# Mutating a minibinder against a glyoxalase family protein

A tyrosine on a beta strand lies at the centre of this site, with charged residues nearby. It belongs to the target, a glyoxalase/bleomycin resistance/dioxygenase family protein from Eubacteriales. All structures and mutation effects here come from computation, not from laboratory measurement.

Target: MRKPGIIKIDKIVLECKDPVELSDFYIKLLGWEKGYDNNDFIIIGSETGNIDIGFQKNTDFIAPKWPDVEGEQQMMLHLDFCVAASEHQEWVEYAIYCGAKKADFQYSKDWTVMIDPEGHPFCIDPS

Starting 65-residue minibinder: ETLDEAQARVAAELVGYELVSVFEISDDVRRLAFEDPDGNVILVRLKRENGVVTATKKKTHVGLR

Computed backbone of the complex, before any changes:
């Protein structure tokens, strides 16, 4: 059976307790724009119109514990963000200003693990 | 063309859709969301540059329920 044609990622959806708070964080971090809001689901997009990020309200959301701890919620997915290598530390500081935390544990000196306001880990990767 | 005129033009083109969200991003950028009764969503970005308003459109849906 052959691949029928073109398939694309439309958006990536983050589960969260507070879509307004979390989308506001990513709008500030990325400089993106809110494009949809029905109180339970928010979509943000960049001006270039590539992949969007959605925020789905889930009152039962349990933040991942990272690094993994037996019996706790594991991370299932995370976002990696590329930044200019010369701006790596500035981006870490800016992410904290927007509302992220730097994770207590860091595997590498080459990239930085951050935690968003809902507890999702994400990476700032210098290129 | 103004953003208001472009919005009215786009709304007239999207027969069967209801405008459900308007976001004023800047003086020159506005985002719109339209829905139809079947749950289809059209996202529109209006950008005014040099007197011309460009509309980019994307069809999507929202959520797993």
């Amino acid at each position: 059976m052959r691949k029928p044609g073109i398939i694309k990622i439309d958006k990536i959806v983050l589960e969260c307790k507070d879509p307004v708070e979390l989308s506001d964080f990513y709008i500030k971090l990325l400089g993106w724009e809110k494009g949809y809001d029905n109180n339970d689901f928010i979509i943000i997009g960049s001006e270039t119109g590539n992949i969007d990020i959605g925020f789905q309200k889930n009152t039962d959301f349990i933040a991942p514990k990272w690094p993994d701890v037996e019996g706790e919620q594991q991370m299932m997915l995370h976002l990696d963000f590329c930044v200019a290598a010369s701006e790596h530390q500035e981006w870490v500081e800016y992410a904290i200003y927007c509302g992220a935390k730097k994770a207590d544990f860091q595997y590498s000196k080459d990239w930085t693990v951050m935690i968003d306001p809902e507890g999702h880990p994400f990476c700032i990767d210098p290129s | 063309e103004t953003l208001d005129e472009a919005q009215a033009r786009v709304a007239a083109e999207l027969v069967g859709y209801e405008l459900v969200s308007v976001f004023e991003i800047s003086d020159d950028v506005r985002r719109l969301a339209f829905e139809d009764p079947d749950g289809n969503v059209i996202l529109v970005r209006l950008k005014r540059e040099n007197g011309v308003v460009t509309a980019t459109k994307k069809k999507t849906h929202v959520g797993l329920r």

The binder meets the target through four strands and a terminal loop, surrounding that tyrosine, Y36, with its own F23, A33, E35, V41, L43 and V62. Each mutant is made from, and compared with, the best design so far.

1. What does R45H + L64H do? Binder R45, on strand 3, forms salt bridges with target E33 and E47, and loop residue L64 makes a backbone hydrogen bond to target Q56. Result: Predicted affinity falls. No reliable pose emerges. Short, mostly neutral histidine probably cannot sustain the salt bridges, though either mutation could be responsible.

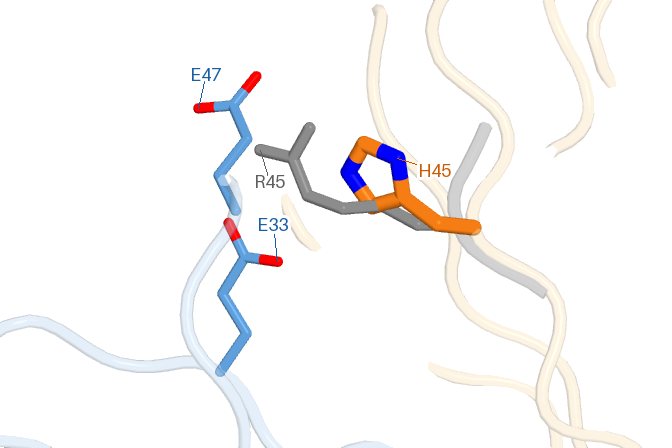
R45H near target E33 and E47, with the old side chain gray, the new one orange and target residues blue. In every panel, a dashed line is a polar contact in that particular model; the text goes by what most predictions agree on, which may be fewer bonds.

2. Binder T60, on strand 4, hydrogen-bonds to target D10 and K11. How does T60N fare? Result: Computed binding goes down. The binder's placement becomes uncertain. Asparagine is also polar, so threonine's particular shape may matter.

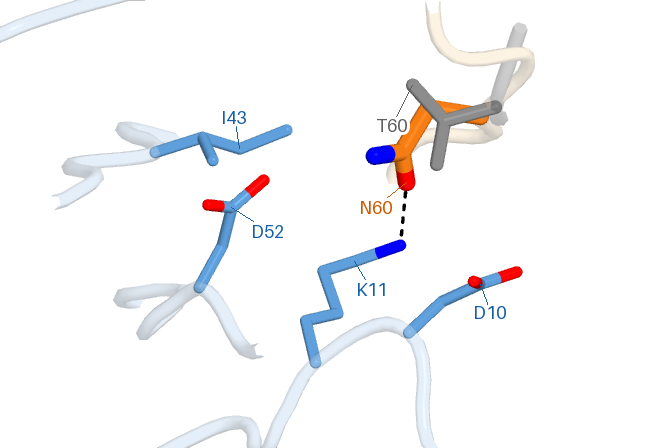
T60N with target D10, K11, I43 and D52.

3. What follows from T56R + H61R on strand 4? Binder T56 has no lasting contact, while H61 hydrogen-bonds through its backbone to target K11. Result: Predicted affinity rises, and both mutations are carried forward. R56 hydrogen-bonds to the backbone of target S46 and E47, and R61 retains the K11 bond. Arginine's reach at 56 is a plausible cause, but neither mutation is tested alone.

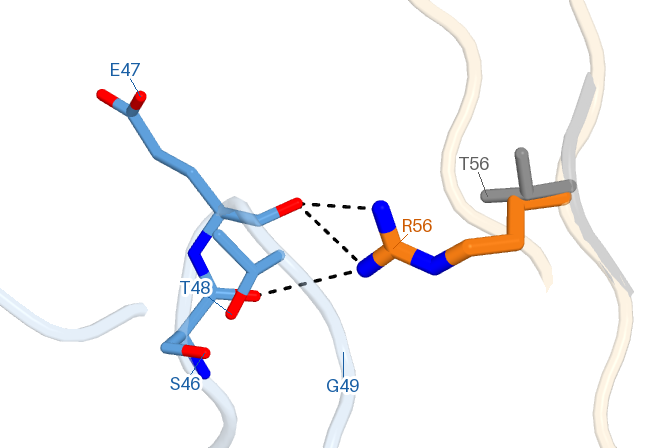
T56R with target S46, E47, T48 and G49.

4. Binder I25, on strand 1, rests against target E33, and T60 bonds to target D10 and K11. What does I25N + T60Y do? Result: Predicted affinity falls sharply. The complex cannot be modelled reliably. Crowding by tyrosine, lost packing at 25 or both may contribute.

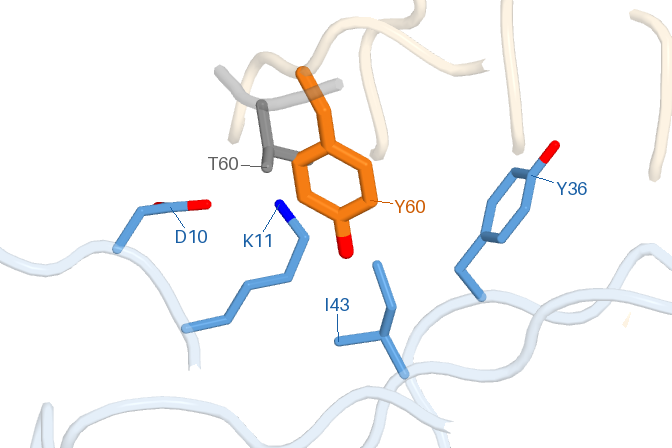
T60Y with target D10, K11, Y36 and I43.

5. How does A33L fare, enlarging a strand 2 residue that touches target Y36? Result: Predicted affinity is lower. Leucine still meets Y36, but binder E35 loses its hydrogen bond to that tyrosine, suggesting that the added bulk disturbs the fit.

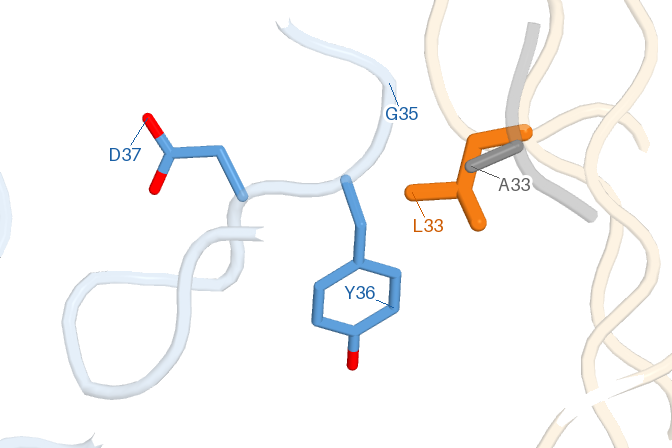
A33L with target G35, Y36 and D37.

6. What about A33F + L64V, given that binder A33 touches target Y36 and L64 bonds through its backbone to target Q56? Result: Computed binding goes down steeply. No dependable pose is found. As with leucine, space at 33 may be too tight, although L64V could share the blame.

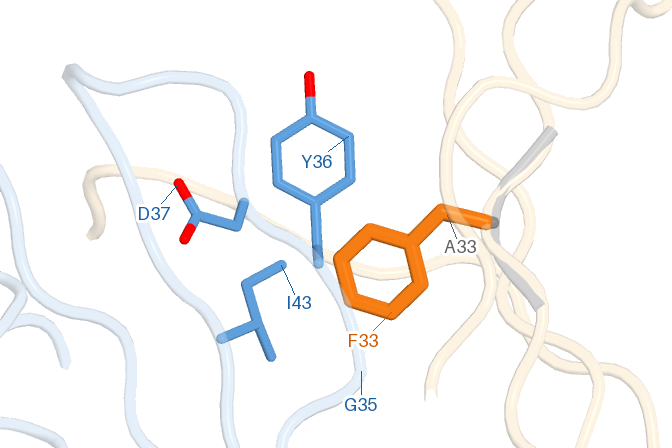
A33F laid onto the earlier design's pose, with target G35, Y36, D37 and I43.

7. Binder L32, on strand 2, grazes target G35, and V41, on strand 3, lies against target Y36. What does L32F + V41L do? Result: Predicted affinity is about the same, and neither mutation is kept. Both positions retain their contacts. Binder A33 and L43 lose packing with Y36 and E35 loses its hydrogen bond, while V20 gains contact with Y36 and K47 pairs with target E47. These shifts may cancel.

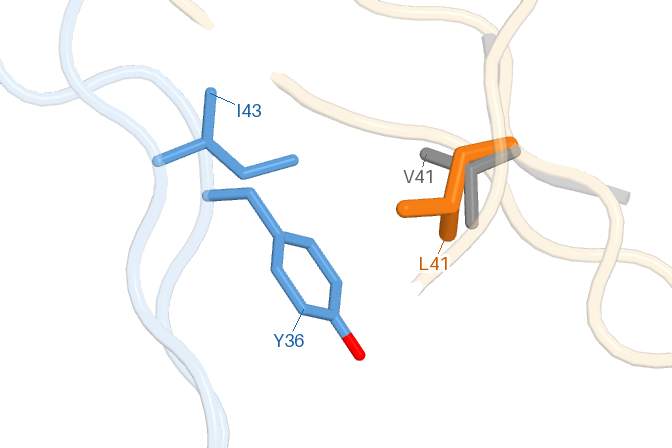
V41L with target Y36 and I43.

8. Binder R45 now pairs with target E33 and lies against E47. How does R45Y fare? Result: Predicted affinity is much lower. The binding arrangement is unresolved, but losing a positive charge beside these glutamates is a likely cause.

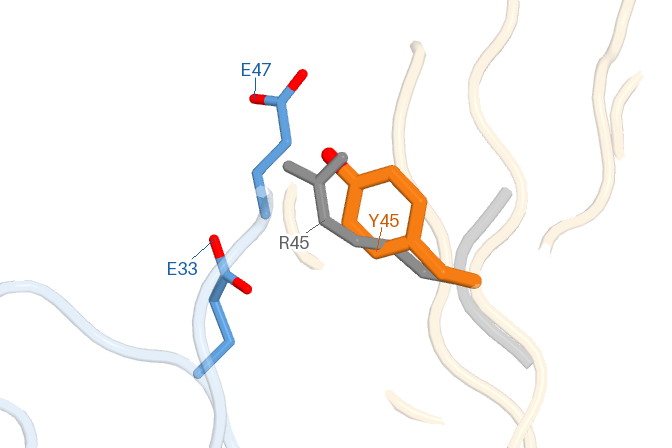
R45Y with target E33 and E47.

9. What does L43Y do on strand 3, where the leucine contacts target Y36 and I43? Result: Computed binding goes far down. No trustworthy pose remains. A larger ring with a polar hydroxyl probably fits this nonpolar patch poorly.

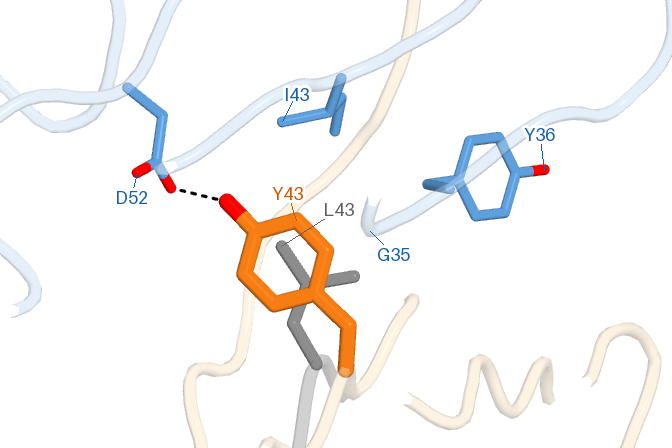
L43Y with target G35, Y36, I43 and D52.

10. Binder V62, in the terminal loop, sits against target Y36 and F41. What follows from V62P? Result: Predicted affinity is essentially unchanged, so valine stays. Proline touches the same rings, apparently supplying a similar small nonpolar surface.

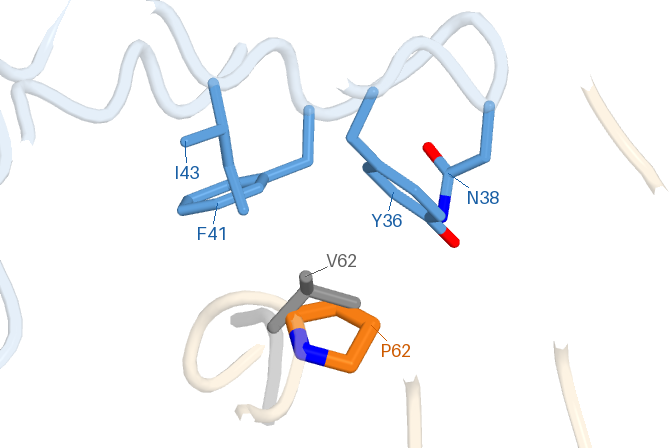
V62P with target Y36, N38, F41 and I43.

11. How does F23R fare on strand 1, where the phenylalanine covers target K34, G35, Y36 and D37? Result: Predicted affinity falls. Arginine forms a salt bridge with D37 but leaves G35 and Y36 and lies against positively charged K34. Repulsion and lost packing probably outweigh the new pairing.

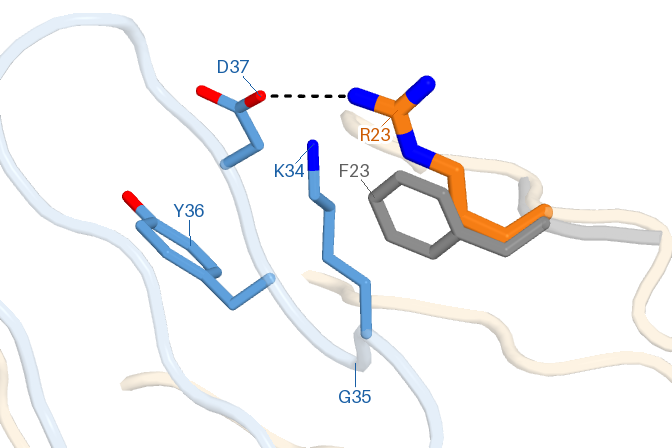
F23R with target K34, G35, Y36 and D37.

12. Binder S21, on strand 1, only brushes target D37. What does S21N do? Result: Computed binding goes up, and the mutation is kept. Asparagine hydrogen-bonds to the D37 backbone, probably because its amide reaches farther than serine's hydroxyl. Binder R31 also gains a bond to the backbone of target G45.

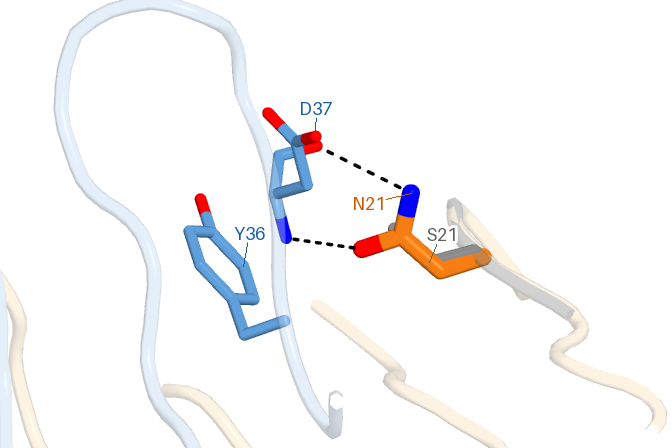
S21N with target Y36 and D37.

13. What follows from V20R + D36E + P37E + G63P? Binder V20, on strand 1, grazes target Y36, and loop residue G63 grazes target F41 and Q56. The binder's own D36 and P37, on strand 2, make no persistent contact. Result: Predicted affinity is higher, and all four are carried forward. R20 lies against target Y36 and N38, and P63 against F41, while binder E36 and E37 remain unengaged. Binder R31, L43 and R56 lose contacts with target G35, Y36 and S46, respectively. New packing and a stiffer loop may help, but no single mutation can be credited.

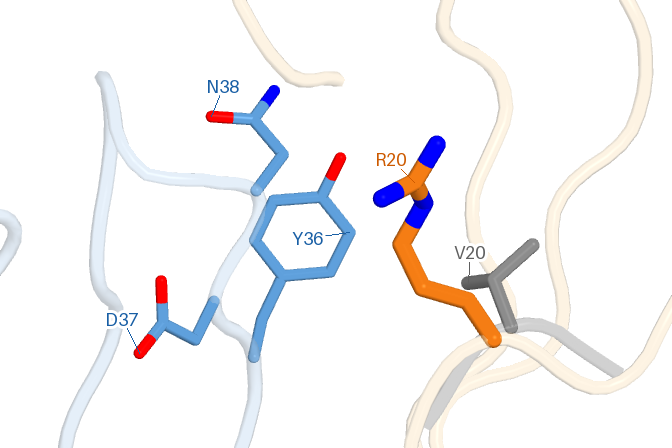
V20R with target Y36, D37 and N38.

14. Binder F23 now covers target K34, G35 and Y36, and T60 still bonds to target D10 and K11. How does F23W + T60W fare? Result: Predicted affinity falls greatly. The binder cannot be placed with confidence. Tryptophan may be too large at 60, though the effect of F23W cannot be separated.

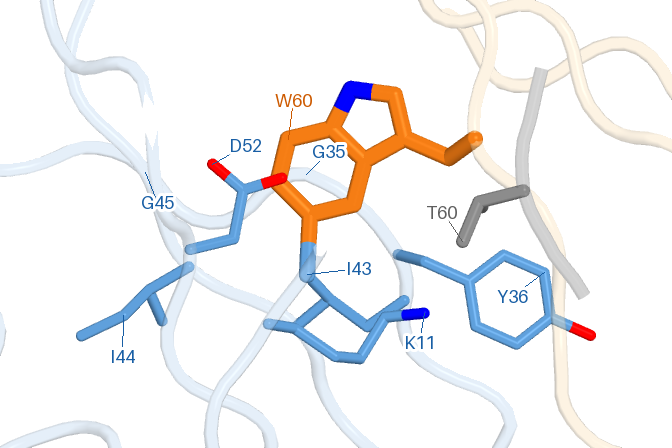
T60W with target K11, G35, Y36, I43, I44, G45 and D52.

15. What does R31A + R61M do? Binder R31, on strand 2, forms a salt bridge with target E33, touches G45 and bonds to the S46 backbone. R61 bonds through its own backbone to target K11. Result: Predicted affinity is far lower. A31 merely brushes target K34, and binder L43 leaves target I43, although R45 gains a salt bridge to target E47. M61 keeps the backbone bond, so losing R31 is the likelier cause.

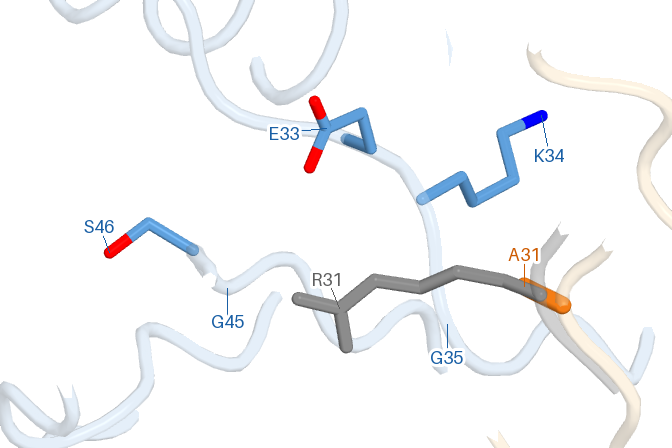
R31A with target E33, K34, G35, G45 and S46.

16. Binder R45 pairs with target E33 and touches E47, while P63 rests on target F41. What follows from R45M + P63T? Result: Computed binding goes down sharply. Methionine touches E47 but cannot form the salt bridge, and T63 only skims target F41 and Q56. Binder R31 also leaves target G45. These losses apparently outweigh a restored bond from binder R56 to target S46 and new packing of binder R65 against target Q56 and N58.

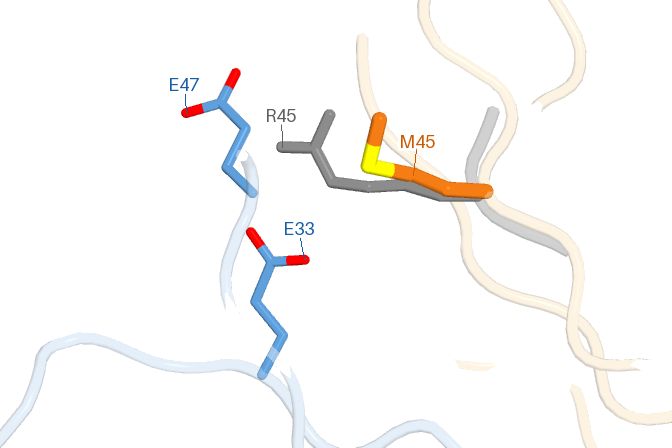
R45M with target E33 and E47.

17. How does R61Q fare, at a position whose backbone hydrogen-bonds to target K11? Result: Predicted affinity holds about level, and arginine stays. Glutamine preserves the bond, which suggests that the main chain matters more here than the side chain.

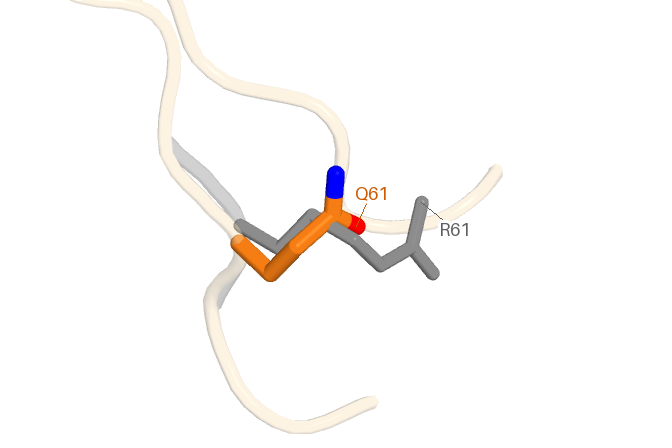
R61Q, with no target residue near enough to be drawn.

The best design overall is mutant 13, which carries V20R + S21N + D36E + P37E + T56R + H61R + G63P. Its predicted affinity is far higher than that of the starting design, and its interface is modelled with confidence.

Final design: ETLDEAQARVAAELVGYELRNVFEISDDVRRLAFEEEDGNVILVRLKRENGVVTARKKKTRVPLR

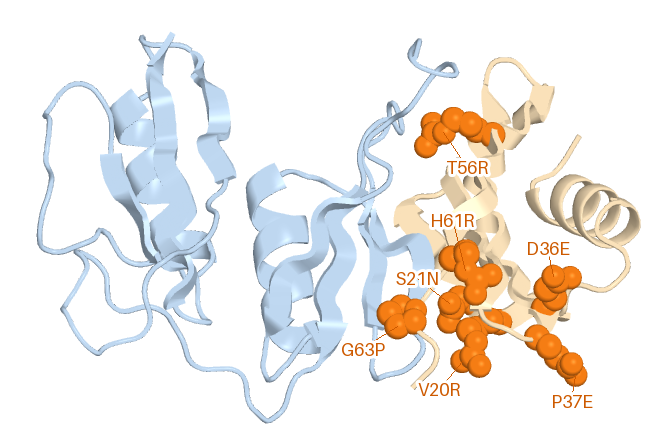
The final complex, with the target pale blue, the binder pale orange and side chains that differ from the start shown as orange spheres.

Against this target, the predictions favor a close, largely nonpolar fit around Y36, F41 and I43. The binder supplies it with phenylalanine at 23, alanine at 33, valine or leucine at 41, leucine at 43 and valine or proline at 62, while E35 hydrogen-bonds to the tyrosine. They also favor positive charge facing the target's acidic residues: arginines at 31 and 45 pair with target E33, and in the final model binder K47 pairs with target E47 and binder K58 with target D10 and D52.

Polar side chains that reach the target's backbone appear useful, as with asparagine at 21 and probably arginine at 56. Binder R20 and P63 add packing, though their individual value is unresolved. Threonine is preferred at 60, whereas 61 bonds through its backbone and tolerates glutamine. The predictions argue against adding bulk at 33 or 43, placing positive charge at 23 beside target K34, replacing T60, or removing the arginines that face target E33.